# Design review: a helical minibinder for a DUF2935 protein

The target, a DUF2935 domain-containing protein from Bacillales, offers a mostly helical surface on which small hydrophobic side chains lie among threonines, histidines and charged residues. A binder has to cover the nonpolar parts while leaving the nearby polar groups with either a partner or access to water. The design reviewed here approaches that problem with 67 residues.

Target sequence: MLFAYGPYQDLRTLDEMRFWKQQEEEHIDVIKELVKDLEPQFVEALDAWKESFTLVLNRITRDIETYIRMNGKSTPAMHQHVMEMARFSLEQSERFLQFLHQMRTTSKAIKGKPTLLTVIDHIARESEYFIGVLQVLKQ

Starting binder sequence: SNHLRRIFFLVVDIIEKVPGADEFEEVLLTLAMKYFEIPEERFREVVRTSTDEELIEFFRKRFRELQ

Here is the predicted structure of the unmutated complex.
């Protein structure tokens, strides 16, 4: 599958990052909407995560537009940039997973509520899936 | 977003299997109206006139309409 794209591999990588970063951004809203009386420090952290995901999304979108304007002709400089974005995006998702674990084990608003724990575990598994996909794509 | 709509159905499934779910019913209805882009007047009528199963089927049908 990856080898079937040949010269469009960088576009595939950008498109995958856009898809998953959009979903991680949306997960912030899910958590905030479902968790009643979430502690202010976690609300503030979630707002910061959403802003961070939005910034990455905006950059990925601009990179896709640039790639399309170049008729899909990736240069060595563009390829290097895509790989740096992929590394950043992967590390960002890894830090997000650590945050979700910390929040679900320490928040009194979440702790002991199986519905909320199950939803947050689902969110975490989706970020884990993205990390796995991205590691394959950047090879 | 179809991702949010799929999460809604996941949460419904979790709630049906887990005790103490009543506290989430009002939030789920609010999310359903938002995620499935249902006009408030139509939403109130459907909620008033439907069983839980009919309501979930309404949301599935709406999901298909939005494709």
């Amino acid at each position: 599958m990856l080898f079937a794209y040949g010269p469009y591999q960088d576009l595939r990588t950008l498109d995958e990052m856009r898809f998953w970063k959009q979903q991680e951004e949306e997960h912030i809203d899910v958590i905030k909407e479902l968790v009643k009386d979430l502690e202010p420090q976690f609300v503030e952290a979630l707002d910061a995560w959403k802003e961070s995901f939005t910034l990455v999304l905006n950059r990925i979108t601009r990179d896709i537009e640039t790639y399309i304007r170049m008729n899909g002709k990736s240069t060595p400089a563009m390829h290097q940039h895509v790989m740096e974005m992929a590394r950043f995006s992967l590390e960002q998702s890894e830090r997000f997973l650590q945050f979700l674990h910390q929040m679900r084990t320490t928040s009194k608003a979440i702790k002991g509520k199986p519905t909320l724990l199950t939803v947050i575990d689902h969110i975490a598994r989706e970020s884990e899936y993205f990390i796995g996909v991205l590691q394959v794509l950047k090879q | 977003s179809n991702h949010l709509r799929r999460i809604f159905f996941l949460v419904v499934d979790i709630i049906e299997k887990v005790p103490g779910a009543d506290e989430f019913e009002e939030v789920l209805l609010t999310l359903a109206m938002k995620y499935f882009e249902i006009p408030e007047e139509r939403f109130r009528e459907v909620v008033r006139t439907s069983t839980d199963e009919e309501l979930i089927e309404f949301f599935r049908k709406r999901f298909r309409e939005l494709q």

All structures and outcomes here are computed, and each verdict rests on how a modelled interface is rated, with no experiment behind it.

At the start, the binder's helix 1 runs from the target's Gln23, Glu26 and Val30 toward its His122, Thr118 and Thr115. The following loop meets target Pro114, and helix 2 reaches target Lys113, Leu116, Leu34 and Glu33. Each variant is compared with the parent sequence, meaning the best design up to that point. Changes always refer to binder residues.

## The connecting loop and the amino terminus

Val18Thr is predicted to boost binding. In the binder's loop, valine rests against target Pro114, whereas threonine only grazes Pro114 and Thr115. The two side chains are similar in shape, but threonine swaps a methyl for a hydroxyl, which may suit a partly exposed spot beside a polar residue. Such light contacts do not establish the cause. Thr18 becomes part of the parent sequence.

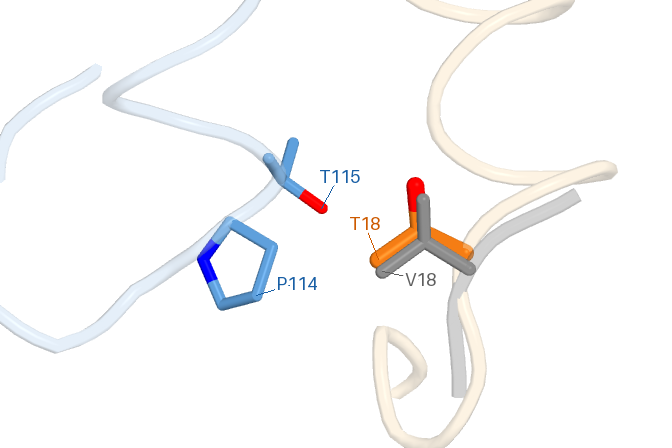
Val18Thr beside target Pro114 and Thr115, with the old side chain in gray, the new one in orange and the target's residues in blue. Here and below, any dashes link polar atoms that lie close in one sampled model; the text counts only contacts that most of the models share.

With Ser1Glu, predicted binding diminishes sharply. The terminal serine hydrogen-bonds to target Glu26, and with glutamate in its place the model cannot position the binder reliably. Replacing a hydrogen-bond donor with a negative charge next to another carboxylate plausibly causes repulsion. The parent sequence keeps Ser1.

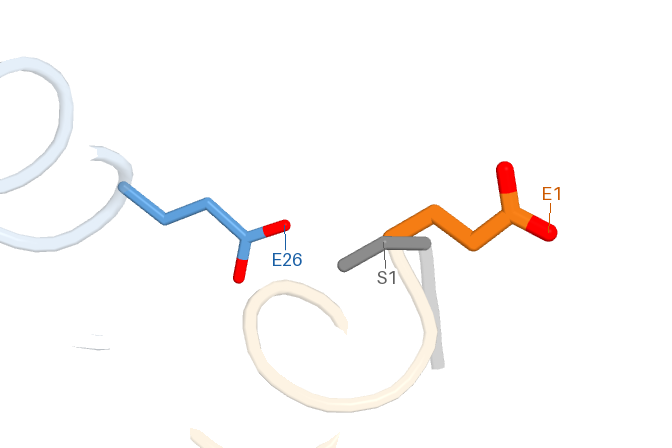
Ser1Glu near target Glu26.

## The contacts around His122 and Glu33

Phe9Pro + Thr30Lys is predicted to boost binding greatly. Neither original residue has a stable contact with the target. Pro9, in helix 1, just brushes target His122, while Lys30, in helix 2, lies against target Glu33 and Leu34. Lysine seems a good match there, with a hydrocarbon stem for the leucine and a positive tip near the acid.

The binder also shifts. Its Arg6, Leu10 and Asp13 gain packing against target Phe19, Val119 and Thr118, respectively, while Ser1 loses its hydrogen bond to target Glu26 and His3 loses its hold on target Gln23 and His27. The benefit may come from this reseating, and neither change can take the credit alone. Both are carried forward.

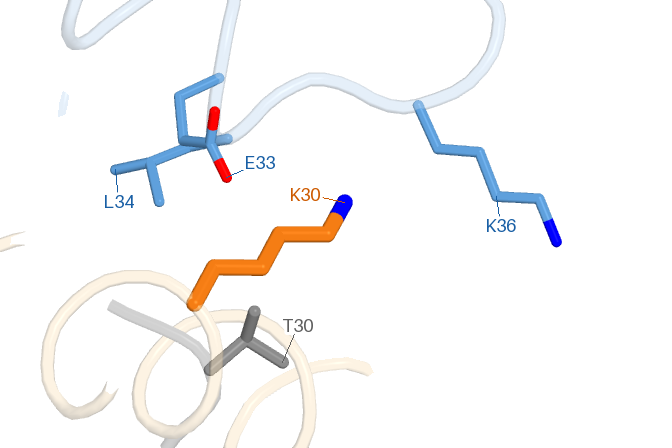
Thr30Lys near target Glu33, Leu34 and Lys36, with the old binder laid onto the new pose.

Asp13Glu leaves predicted binding about the same. From helix 1, aspartate packs against target Thr118 and His122, hydrogen-bonds to His122 and forms a salt bridge with Arg125. Glutamate gives up the packing on His122 but preserves both polar interactions, suggesting that the site accommodates a carboxylate at either length. Asp13 stays.

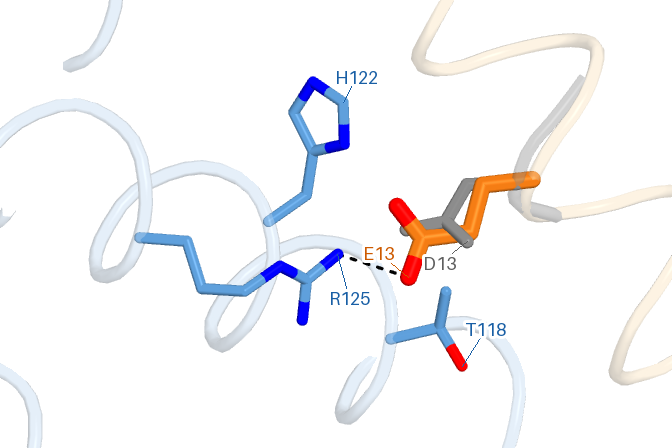
Asp13Glu with target Thr118, His122 and Arg125.

The pair Leu10Ser + Ala21Leu is predicted to diminish binding severely. In the parent sequence, Leu10 of helix 1 covers target Val119 and His122, and Ala21 in the loop sits against target Pro114. The variant adopts a different pose, with Ser10 at target Asp15 and Arg18, and Leu21 at target Glu65, Ile68 and Arg69. Serine may be too small and polar to fill the original site, or leucine may crowd the loop. The two effects cannot be separated, and both changes are dropped.

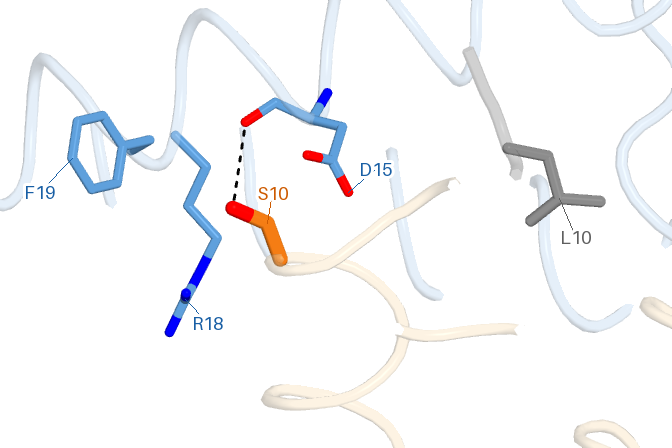
Leu10Ser with target Asp15, Arg18 and Phe19, with the old binder laid onto the new pose.

Pro9Arg makes no appreciable difference to predicted binding. Like proline, arginine only skims target His122, although elsewhere the binder's Asn2 reaches target Phe19 and its Arg6 forms a salt bridge with target Glu126. Since such different side chains perform alike, the earlier gain probably does not depend on proline's particular backbone geometry. Pro9 is retained.

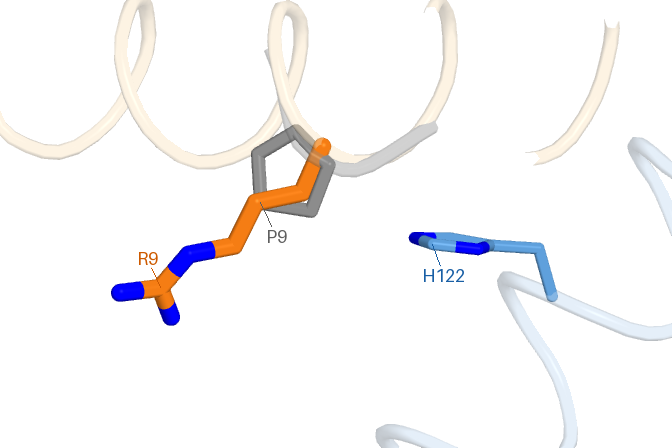
Pro9Arg beside target His122.

## Helix 2 and the first turns of helix 1

For His3Asn + Glu23Asp, predicted binding is essentially unchanged. His3, early in helix 1, now packs against and hydrogen-bonds to target Glu26, which asparagine scarcely reaches. In helix 2, the binder's Glu23 lies against target Lys113 and Thr115 and accepts hydrogen bonds from the backbone of Thr115 and Leu116. Aspartate preserves these contacts and adds a hydrogen bond to the Thr115 side chain. Either both changes are harmless or their effects cancel, and neither is adopted.

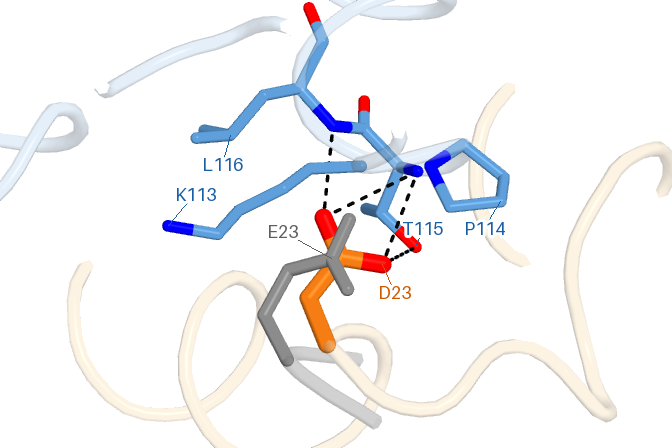
Glu23Asp with target Lys113, Pro114, Thr115 and Leu116.

Val27Ile + Lys34Glu is expected to diminish binding by a large margin. Both positions are in helix 2, where Val27 nestles among target Leu34, Thr115 and Leu116, and Lys34 forms a salt bridge with target Glu33. The variant has no dependable pose from which to read new contacts. Turning the salt bridge into a pair of like charges is a likely cause, though isoleucine's extra carbon could also crowd its site. The parent sequence stands.

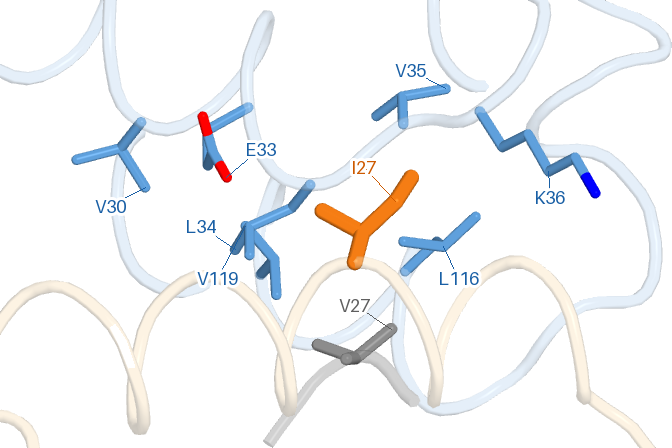
Val27Ile near target Leu34, Leu116 and Val119, with the variant laid onto the earlier design's pose.

Predicted binding holds steady with Arg6Tyr + Lys30Arg. In helix 1, Arg6 packs against target Phe19 and Gln23, whereas tyrosine lies against Gln23 and Glu26. Arg30 retains lysine's packing on target Glu33 and Leu34, and adds a salt bridge to Glu33 and a hydrogen bond to its backbone. Meanwhile, the binder's His3 loses its hydrogen bond to target Glu26. The new polar contacts bring no net gain, perhaps because exposed groups already interact well with water. Arg6 and Lys30 remain.

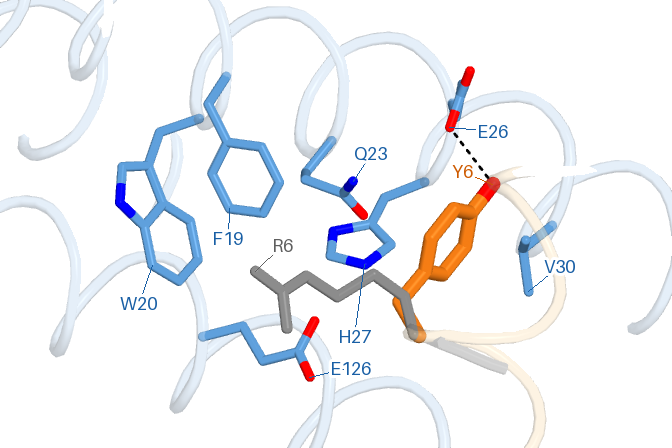
Arg6Tyr among target Phe19, Gln23 and Glu26.

His3Leu + Glu23Asp has little effect on predicted binding. Leucine still packs against target Glu26 but cannot make histidine's hydrogen bond, and the binder's Ile7 picks up contact with target Val30. Asp23 again holds the backbone of target Thr115 and Leu116 and bonds to the Thr115 side chain. With both asparagine and leucine accepted in this pairing, position 3 looks permissive. The variant is set aside.

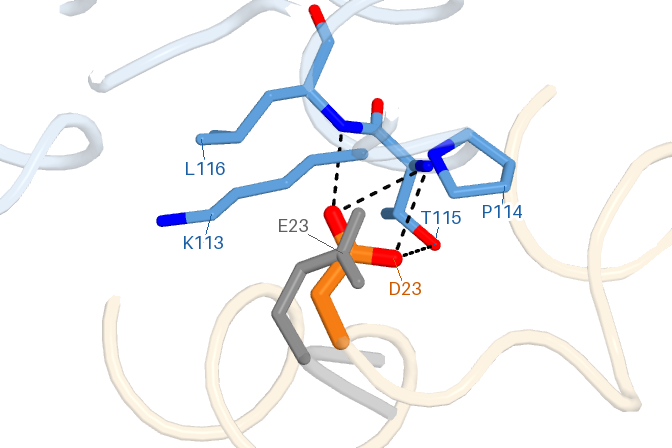
Glu23Asp next to target Lys113, Pro114, Thr115 and Leu116.

## The binding face of helix 1

Arg6Gly + Ile14Glu is predicted to diminish binding drastically. The parent sequence sets Arg6 against target Phe19 and Gln23, and Ile14 against target Thr115 and Val119. With both replaced, the model finds no trustworthy placement. Glycine removes a packing side chain and tends to loosen helices, while glutamate brings a charge to a largely nonpolar contact. Either could account for the loss, and neither is kept.

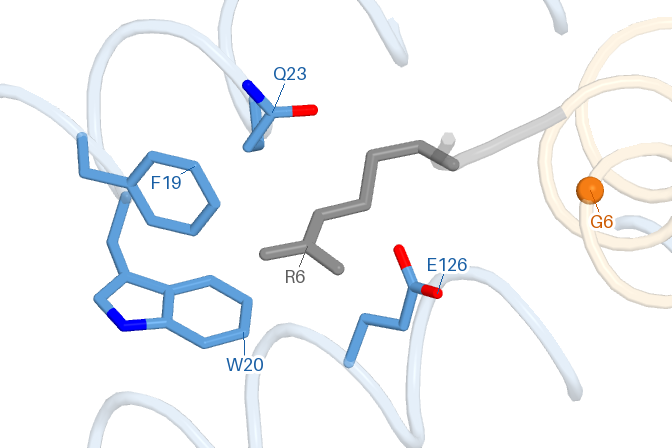
Arg6Gly near target Phe19, Trp20, Gln23 and Glu126, with the variant laid onto the earlier design's pose.

On its own, Leu10Glu produces a large drop in predicted binding. Glutamate still lies against target Val119 and His122, as leucine does, so the same neighbors are covered with different chemistry. A carboxylate pressed against valine probably loses water without adequate compensation. Nearby, the binder's Asp13 loses its salt bridge to target Arg125, and its Ile14 leaves target Val119 and gains Thr118. A new salt bridge from binder Arg6 to target Glu126 does not rescue the variant. Leu10 stays, and this is the most direct evidence for keeping it hydrophobic.

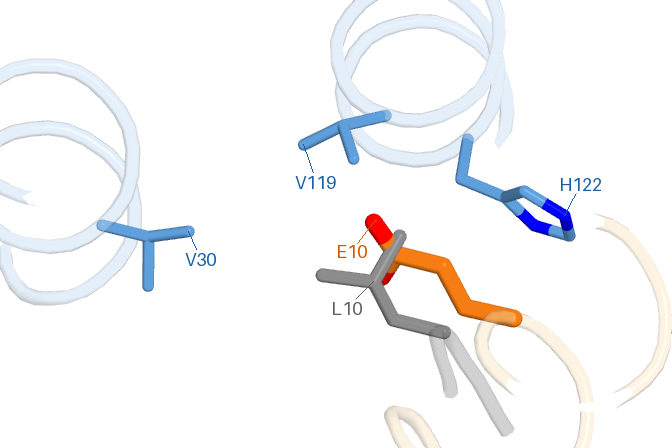
Leu10Glu with target Val30, Val119 and His122.

## The edges at Thr115 and Glu26

Glu23Asp alone is neutral for predicted binding. The shorter acid retains the packing on target Lys113 and Thr115 and the hydrogen bonds to the backbone of Thr115 and Leu116. Its added bond to the Thr115 side chain comes with small rearrangements, including lost packing between binder Asp13 and target Thr118. Backbone amides near the start of a helix make good partners for a carboxylate, and either acid appears able to reach these. The parent sequence keeps Glu23.

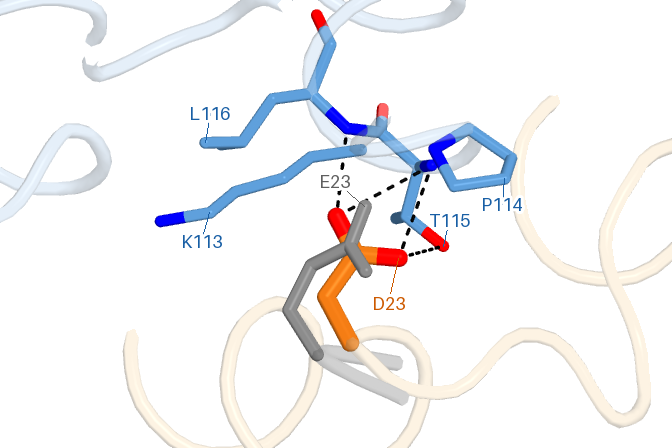
Glu23Asp at target Lys113, Pro114, Thr115 and Leu116.

His3Asn by itself neither boosts nor diminishes predicted binding noticeably. Histidine's hydrogen bond and packing with target Glu26 give way to a glancing contact, which suggests they contribute little. Because each change is neutral alone, the earlier His3Asn + Glu23Asp result needs no cancelling effects to explain it. His3 is retained.

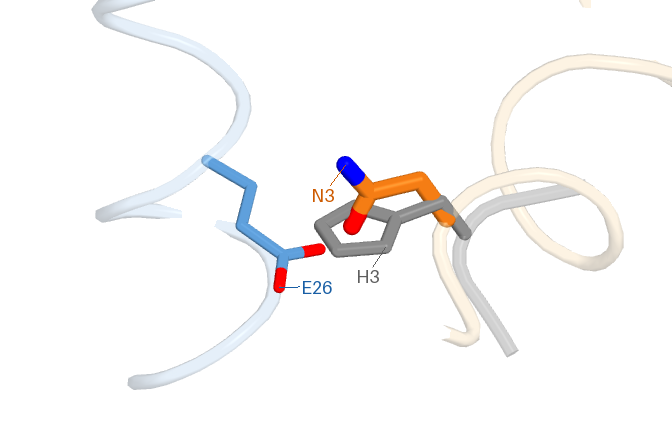
His3Asn beside target Glu26.

## Helix 2 and the rim of helix 1

A steep fall in predicted binding follows His3Phe + Lys34Glu. The changes replace the histidine that bonds to target Glu26 and the lysine that pairs with target Glu33, and the resulting pose is too uncertain to interpret. Position 3 tolerates other side chains, whereas both variants containing Lys34Glu fare badly. That points toward repulsion from Glu33, although the charge reversal is never tested alone and phenylalanine's bulk could contribute. Both changes are discarded.

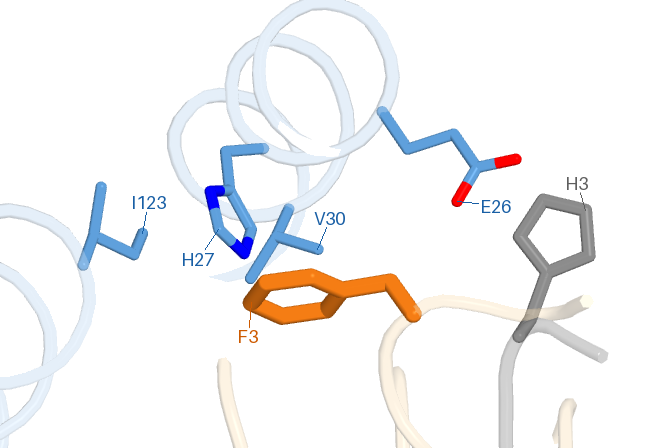
His3Phe near target Glu26, His27, Val30 and Ile123, with the variant laid onto the earlier design's pose.

Phe24Trp + Val27Asp is predicted to diminish binding heavily. At position 24 in helix 2, both the old and the new ring make only faint contact with target Thr115. At position 27, aspartate keeps Thr115 but loses valine's packing against target Leu34 and Leu116. Putting a charge beside these leucines is the likelier problem, though tryptophan is not cleared. The parent sequence is kept.

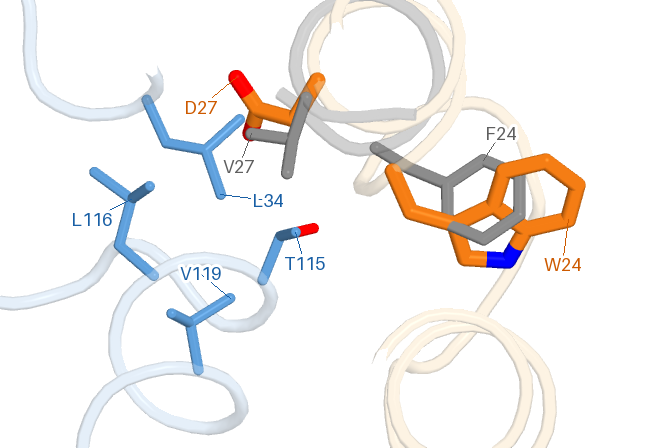
Val27Asp and Phe24Trp with target Leu34, Thr115, Leu116 and Val119.

With His3Leu + Pro9Asp, predicted binding stays roughly level. Leu3 packs against target Glu26 without histidine's hydrogen bond, and Asp9, like proline, hardly meets target His122. New contacts from binder Asn2 to target Phe19 and from binder Ile7 to target Val30 bring no clear advantage. Position 9 thus accepts proline, a base or an acid, as might be expected at the rim. Neither change is carried forward.

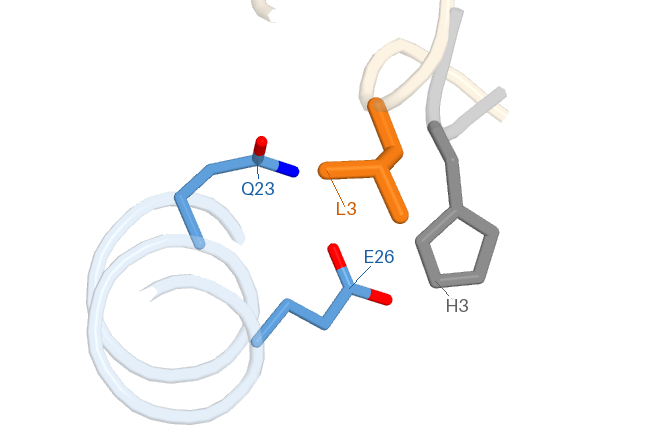
His3Leu near target Gln23 and Glu26.

## The resulting interface

The best design is Phe9Pro + Val18Thr + Thr30Lys. It is predicted to bind far better than the starting sequence, and its interface is modelled with confidence. In this pose, binder Thr18 packs against target Pro114 and Thr115 and hydrogen-bonds to Thr115.

Final binder sequence: SNHLRRIFPLVVDIIEKTPGADEFEEVLLKLAMKYFEIPEERFREVVRTSTDEELIEFFRKRFRELQ

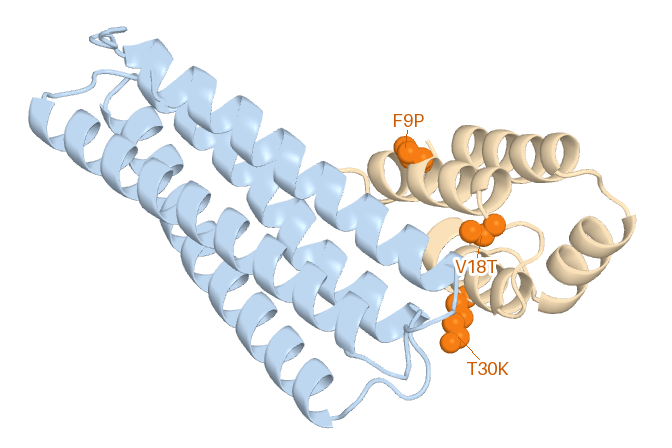
The whole final complex, with the target in pale blue, the binder in pale orange and the side chains that differ from the start as orange spheres.

## What this target wants from a binder

The predictions favor a hydrophobic center, with binder Leu10 on target Val119 and His122, Ile14 on target Thr115 and Val119, and Val27 among target Leu34, Thr115 and Leu116. Acids at these positions are best avoided. The evidence is direct for position 10 and comes from paired changes for positions 14 and 27.

Around that center, the models favor polar groups matched to their neighbors. Either acid serves at binder position 13, facing target His122 and Arg125, and at position 23, facing the backbone of target Thr115 and Leu116. Threonine is preferred to valine at position 18. Lysine or arginine at position 30 and lysine at position 34 suit the patch around target Glu33.

Binder positions 3 and 9 offer room for variation, and position 6 accepts tyrosine, at least alongside Arg30. The predictions argue against glutamate at position 1 near target Glu26, as tested before the pose shifts, and probably at position 34 near target Glu33. Extra hydrogen bonds and salt bridges at the rim repeatedly leave predicted binding unchanged, so preserving the nonpolar center and avoiding acid-to-acid contacts come first.